The starting design is a 73-residue minibinder that lays three helices against a bacterial protein of the glutathione S-transferase family. The structures and binding effects described here are plausible, but all are computed rather than measured.

Target sequence: MFVVYGKPTSINVRKVLWLCTELDLPLKHEPAPLPDLLATLNPNRQVPVLRDGDFVLWESNSICRYLATRQGRVDLLPTTAKDRAKVEQWMDWQASDLNSAWRQVFMARVRHHPDFADDARAEASLAHWNSLMRVLDTQLAASNAYVTGTAFSLADIVLGLSTQRWRSTPGNKPTLTHVDAWFERLRPRPGFAEHVDNGVA

Starting design: RRYTPRQRRRGFEAFRRFFEENPEKELAFFEKFYERLYASGSDGSSDEEFVRIFFEVFAEFDKGFSPRDFRPR

Co-folded model of the target and the binder:
Amino acid sequence: MFVVYGKPTSINVRKVLWLCTELDLPLKHEPAPLPDLLATLNPNRQVPVLRDGDFVLWESNSICRYLATRQGRVDLLPTTAKDRAKVEQWMDWQASDLNSAWRQVFMARVRHHPDFADDARAEASLAHWNSLMRVLDTQLAASNAYVTGTAFSLADIVLGLSTQRWRSTPGNKPTLTHVDAWFERLRPRPGFAEHVDNGVA
Amino acid sequence: RRYTPRQRRRGFEAFRRFFEENPEKELAFFEKFYERLYASGSDGSSDEEFVRIFFEVFAEFDKGFSPRDFRPR
């Protein structure tokens, strides 16, 4: 039995929840682990955390790779070196460059955190985030379906969550037609309405 | 230099307009901006220094923009 720990407002938790639905994988979702328990499961005290029996794993993109591999889903995470590298390239970019860009504006305008209140830093953060979303838009123009090509993969899951947050965060955003078309292509997938485009930023 | 809230808004509006017309240059702007911001102080600049560096780097991309035109009167 799989257990997923973490609040459902975290886009990193929602990646794992959406993937579990894509895999038709039964799980127990523990949204509010006590801080002492979380500390024993993850040295960084962050969510999501996955339990698979005695196996404990943290880092949302690693959890996604683990689940796809364990379930034999070579369509979501290919086994050939080149195809796998392309999926992982976008997953790593999502977790690094993209996450770094949105933190300031998201904390300011969605969480209303007083330490992030400066509007100029929020504007710079949003502009940077927009520039990275243009990188994604250009890729989707070239691939003409999903992030890495004609097939849906883990790259679409992690970037789908990031895109939902981008769309939901207040501010001046460019129209990105290929991102928009791709996001609509994701919409009928199982779990998308529940875990991705659910009204939560 | 300190910018008023109006000057900050106008500067960011000019920034947004320029890169809507020149989207291929925007990543280069952010690479240069963060490099310069980091060099000015690794623990973070004051909010005023952040904005000053932002507009100074922007002026290197848009010849029509002057960060000095936003000085308080």

The site is mainly one target helix, running from Ala120 to Val135, with loops nearby. The binder's Phe12, Phe15, Phe30, Phe50 and Phe54 cover the target's Ala120, Ala124 and Ala127. Around them, the binder's Arg8, Glu26 and Asp47 form salt bridges with the target's Asp118, Arg134 and Arg121, respectively. Each variant is built from and compared with the reference, the best design so far.

With Phe30→His in binder helix 2, predicted affinity decreases sharply. The phenylalanine rests on the target's Ala127 and His128, whereas the histidine variant cannot be placed reliably. A smaller, more polar ring probably suits this surface poorly.

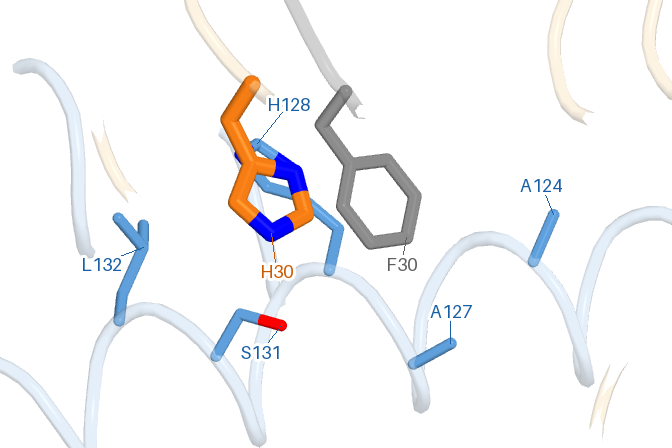
Phe30→His near the target's Ala127 and His128, with the old side chain gray, the new one orange and target residues blue. Dashes in these pictures mark polar contacts in a single prediction; the text follows the consensus of the predictions, so the two can differ.

Ser45→Ala, in a binder loop, comes out ahead in the prediction. Serine only grazes the target's Arg121, but with alanine there is a backbone hydrogen bond to it. A methyl group cannot make that bond, so the substitution may act by repositioning the loop. This variant becomes the reference.

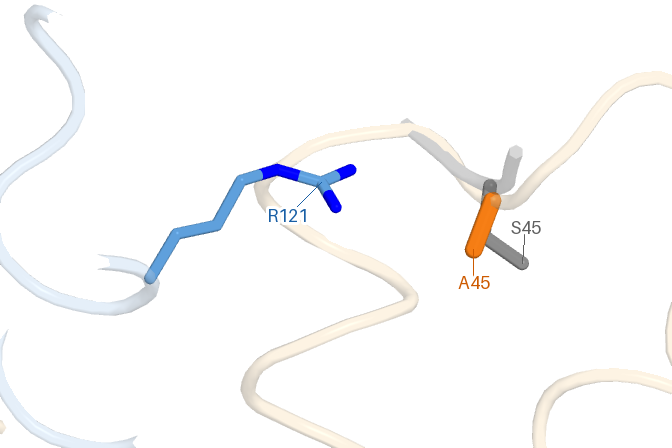
Ser45→Ala beside the target's Arg121.

The variant combining Arg16→Lys, Glu26→Phe and Asp47→Phe is predicted to bind much worse. In the reference, these residues form salt bridges with the target's Glu123, Arg134 and Arg121, respectively. Two acids become uncharged rings and no dependable pose emerges, though no single substitution can be blamed.

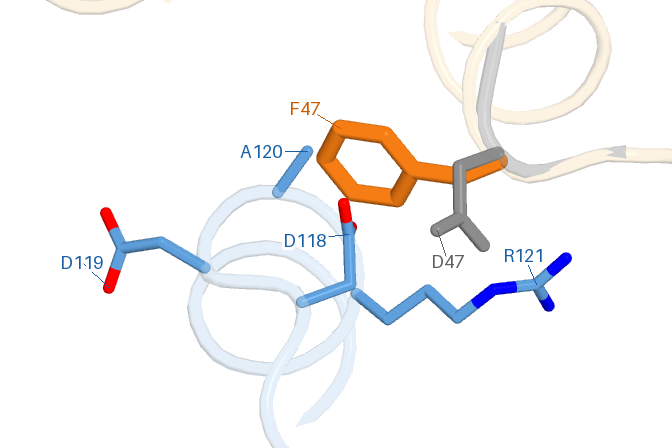
Asp47→Phe, overlaid on the earlier pose, near the target's Asp118 and Arg121.

Arg16→Asn, Pro23→Asp and Phe50→Tyr together make the modelled interaction far weaker. The original residues meet the target at Glu123 and Asn172, at Arg134, and at Arg121 and Ala124, respectively. The variant's placement is uncertain. Losing a charge or burying a hydroxyl could each be costly.

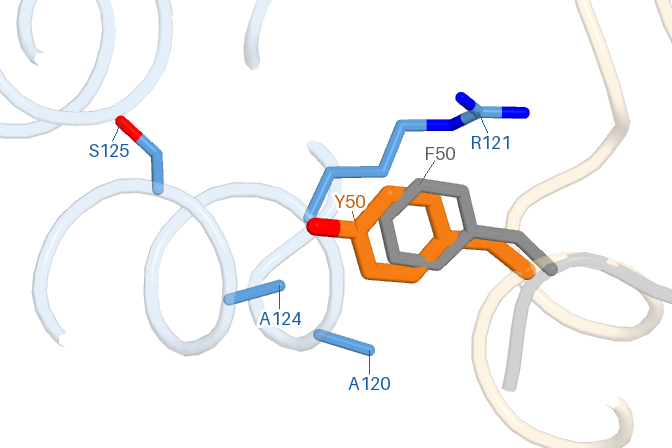
Phe50→Tyr, overlaid on the earlier pose, near the target's Arg121 and Ala124.

Glu26→Ala alone falls far behind in the prediction. The glutamate lies along the target's Ser131 and pairs with Arg134. Alanine has neither the reach nor the charge, and the complex no longer has a well-defined arrangement, suggesting that this acid anchors helix 2.

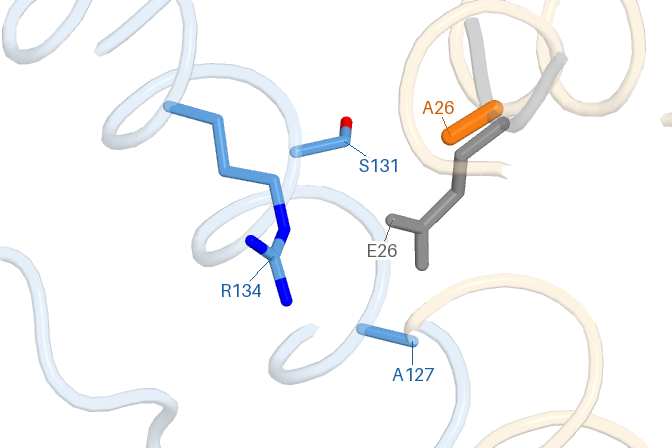
Glu26→Ala near the target's Ser131 and Arg134.

With Glu26→Arg, Tyr34→Ala, Asp47→Asn and Phe50→Leu, predicted affinity is about unchanged. The binder, however, sits differently. Arg26 hydrogen-bonds to the target's Asn172 instead of pairing with Arg134, and Asn47 meets the target's Gln104 and the backbone of Arg121. Leu50 moves to the target's His128, which Ala34 has left. This says little about tolerance in the original pose, and the reference stays.

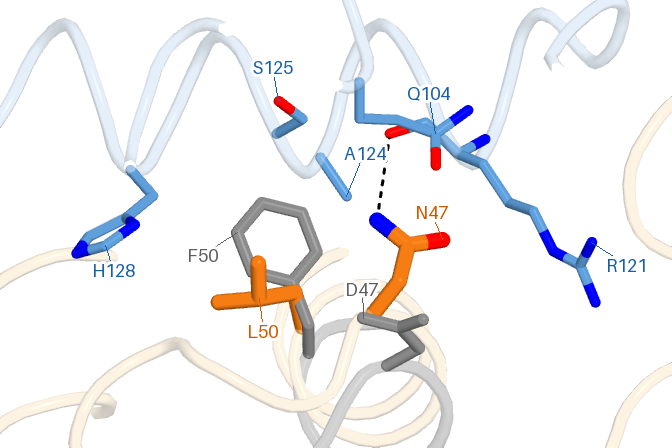
Asp47→Asn and Phe50→Leu, with the old binder overlaid on the new pose, near the target's Gln104, Arg121 and His128.

A variant carrying Arg16→Lys, Tyr34→Phe, Ala45→Ser and Phe54→Ser is predicted to bind far more weakly. It has no trustworthy pose. It undoes the helpful loop substitution, alters the residues facing the target's Glu123 and His128, and strips a ring from the target's Ala124. Their separate costs are unknown.

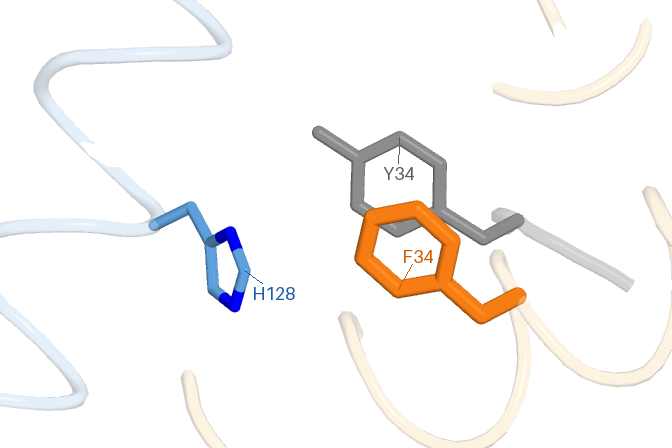
Tyr34→Phe beside the target's His128.

Predicted affinity increases with Arg8→Lys in helix 1. Arginine pairs with the target's Asp118 and touches Ala120, while lysine gives up the salt bridge and only brushes that alanine. Meanwhile, the binder's Val51 settles against the same alanine, so improved nonpolar contact may outweigh the lost ion pair. This is the new reference.

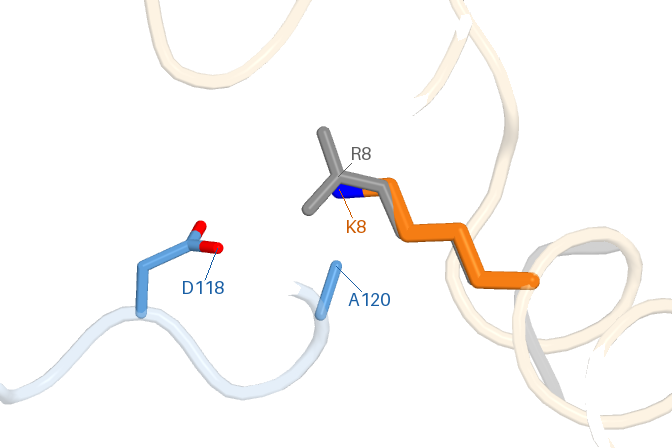
Arg8→Lys near the target's Asp118 and Ala120.

Arg16→Lys, Glu26→Leu, Tyr34→Phe and Val51→Ile come out far behind in the prediction. The original residues contact the target's Glu123, Arg134, His128 and Ala120, respectively, and the variant cannot be positioned with confidence. Removing the acid at 26 is a likely contributor, given the alanine result.

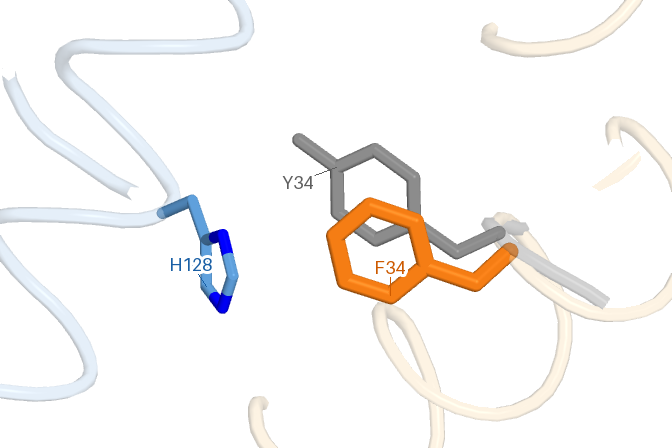
Tyr34→Phe, overlaid on the earlier pose, beside the target's His128.

For Phe15→Gln, the modelled interaction gets much weaker. The ring covers the target's Ala127, which glutamine hardly reaches. The binder also loses the Arg16 salt bridge to the target's Glu123, along with the contacts of Leu27 with the target's Ser131 and Val51 with its Ala120. In this setting, the ring appears to help seat its neighbours.

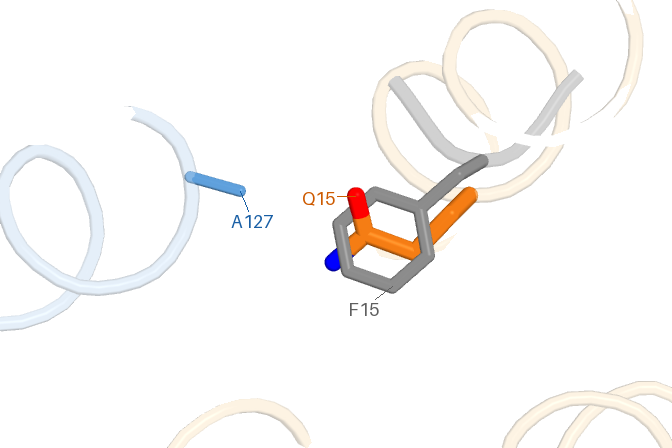
Phe15→Gln beside the target's Ala127.

Phe15→Gln, Arg16→Phe, Tyr38→Glu and Asp43→Ser together are predicted to bind better. Gln15 again makes little contact, and positions 38 and 43 have no lasting contact before or after. Phe16 trades the salt bridge with the target's Glu123 for a broad contact along its Asn172, Lys173 and Pro174. The binder's Tyr34 also gains a hydrogen bond to the target's His128, while Leu27 leaves the target's Ser131.

A substitution that is costly alone can therefore belong to an improved combination. The new ring may compensate for the old one, although this variant does not isolate it. All four substitutions enter the reference.

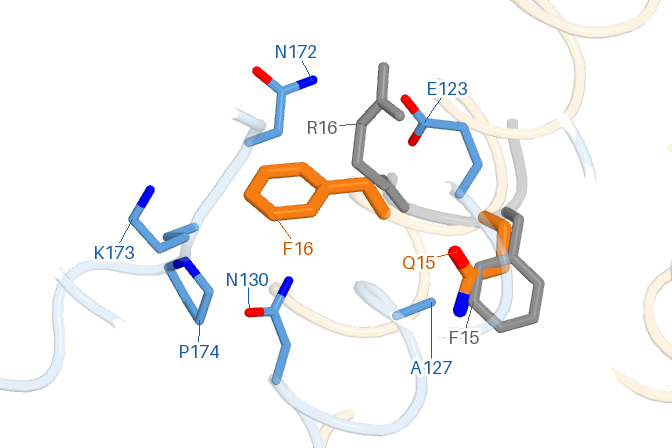
Arg16→Phe and Phe15→Gln near the target's Ala127, Asn172, Lys173 and Pro174.

Phe12→Leu is predicted to bind much more weakly. Phenylalanine spans the target's Ala120, Glu123 and Ala124, and with leucine no reliable pose is found. Both are hydrophobic, so the size and flat face of the ring seem to matter.

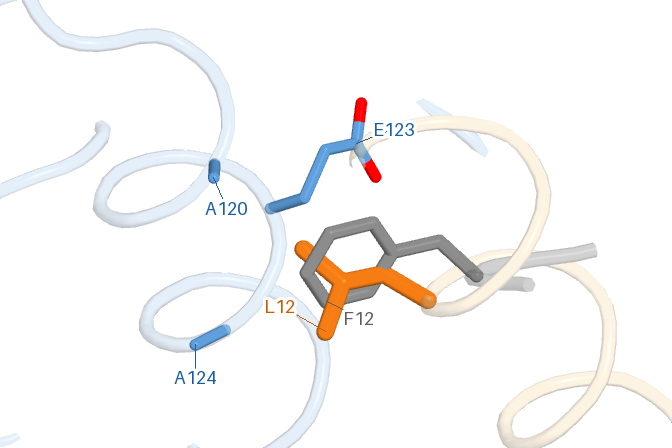
Phe12→Leu, overlaid on the earlier pose, near the target's Ala120, Glu123 and Ala124.

With Glu26→Asp, Leu27→Lys and Ser46→Lys, predicted affinity decreases. Aspartate keeps the contacts with the target's Ser131 and Arg134, and position 46 remains marginal to the target's Arg121. Lys27 largely loses leucine's contact with the target's Val135, and the binder's Val51 leaves the target's Ala120. Reduced nonpolar contact is a reasonable but untested explanation.

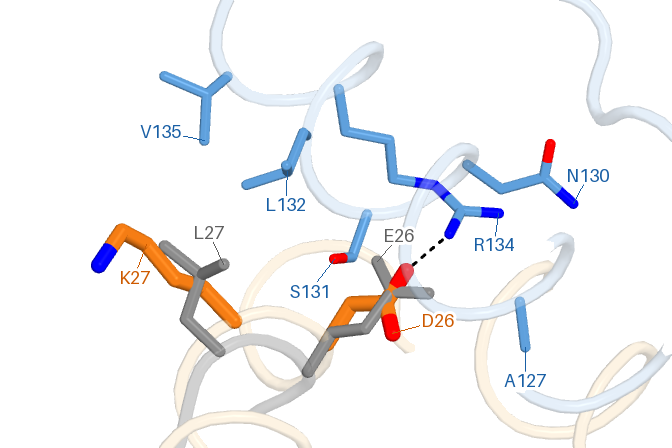
Glu26→Asp and Leu27→Lys near the target's Ser131, Arg134 and Val135.

The modelled interaction gets stronger with Arg6→Glu, Tyr34→Phe and Ser42→Gly. Positions 6 and 42 make no persistent contact in either form. Phe34 stays against the target's His128 but lacks tyrosine's hydrogen bond to it. The contacts do not explain the gain, though they suggest that the hydroxyl is dispensable. The reference takes on all three.

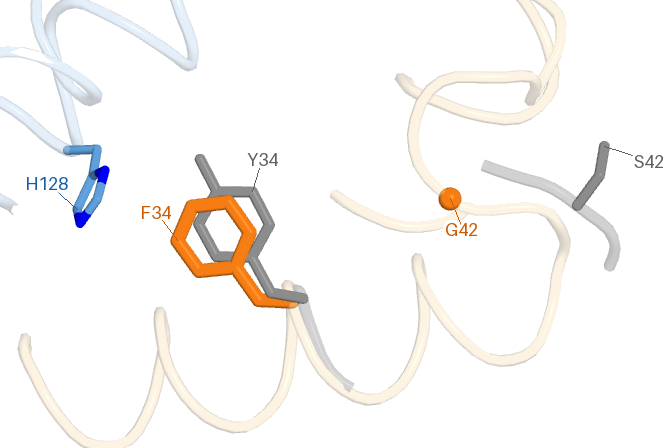
Tyr34→Phe and Ser42→Gly, with the target's His128.

Glu26→Tyr is predicted to bind far worse. Tyrosine lies against the target's Asn130 and Ser131, but the salt bridge with Arg134 is gone. Bulk apparently cannot replace the negative charge in this pose.

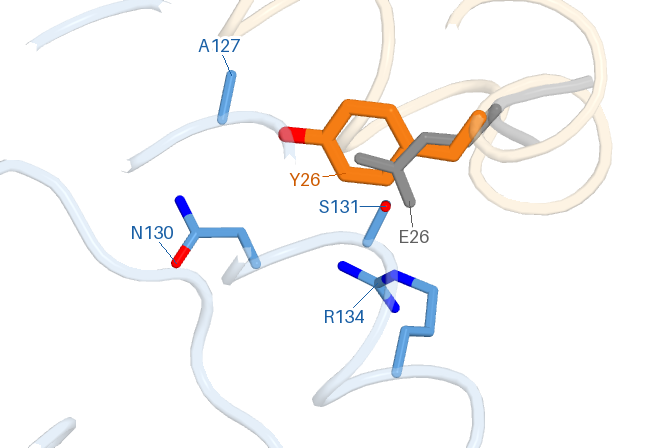
Glu26→Tyr near the target's Asn130, Ser131 and Arg134.

Asp47→Ser comes out about level in the prediction. Aspartate pairs with the target's Arg121 but also sits close to its like-charged Asp118. Serine gives up both the attraction and the repulsion and hydrogen-bonds to that aspartate, while the binder's Val51 loses touch with the target's Ala120. The effects may cancel, and the reference keeps Asp47.

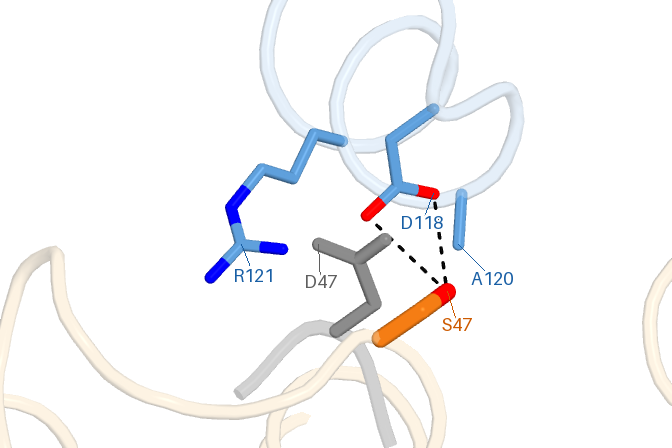
Asp47→Ser near the target's Asp118 and Arg121.

With Phe16→Arg, the binder is predicted to bind more weakly. Arginine retains contact with the target's Asn172, loses Lys173 and Pro174, and does not recover the salt bridge to Glu123. This single reversal supports a contribution from the ring itself, and Phe16 stays.

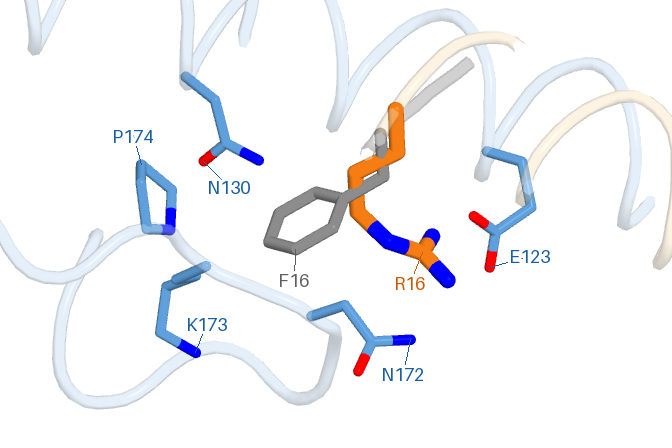
Phe16→Arg near the target's Asn172, Lys173 and Pro174.

The best design overall carries Arg6→Glu, Arg8→Lys, Phe15→Gln, Arg16→Phe, Tyr34→Phe, Tyr38→Glu, Ser42→Gly, Asp43→Ser and Ser45→Ala. It is predicted to bind far better than the start, with a confidently modelled interface.

Final design: RRYTPEQKRRGFEAQFRFFEENPEKELAFFEKFFERLEASGGSGASDEEFVRIFFEVFAEFDKGFSPRDFRPR

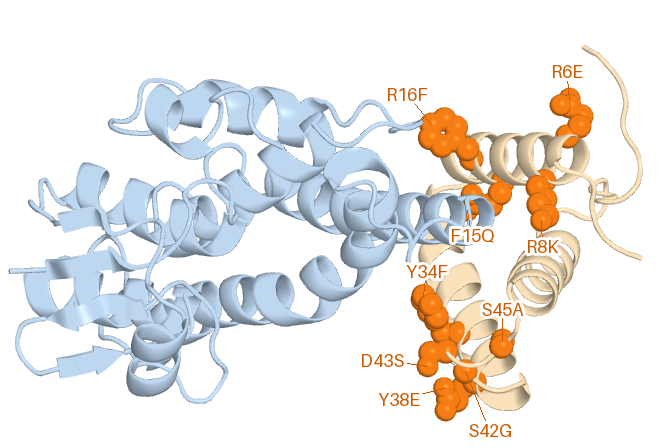
The final complex, with the target pale blue, the binder pale orange and side chains that differ from the start as orange spheres.

Against this target, the predictions favor aromatic rings over the alanine-rich face of its helix. Binder positions 12 and 30 do best with phenylalanine, covering the target's Ala120, Ala124, Ala127 and His128. Phe34, Phe50 and Phe54 extend that cover, with Val51 and Leu27 at either end, though their individual roles are not isolated. Phenylalanine at 16 adds contact with the target's Asn172 to Pro174 loop, and alanine at 45 favors a backbone hydrogen bond to the target's Arg121.

Among the charges, the predictions most clearly favor an acid at binder position 26, facing the target's Arg134. Position 47 accepts serine, and position 8 does better with lysine despite losing its salt bridge. The changes to avoid are removing the acid at 26 in this pose, making the rings at 12 or 30 smaller or more polar, and giving up Phe15 without compensating changes.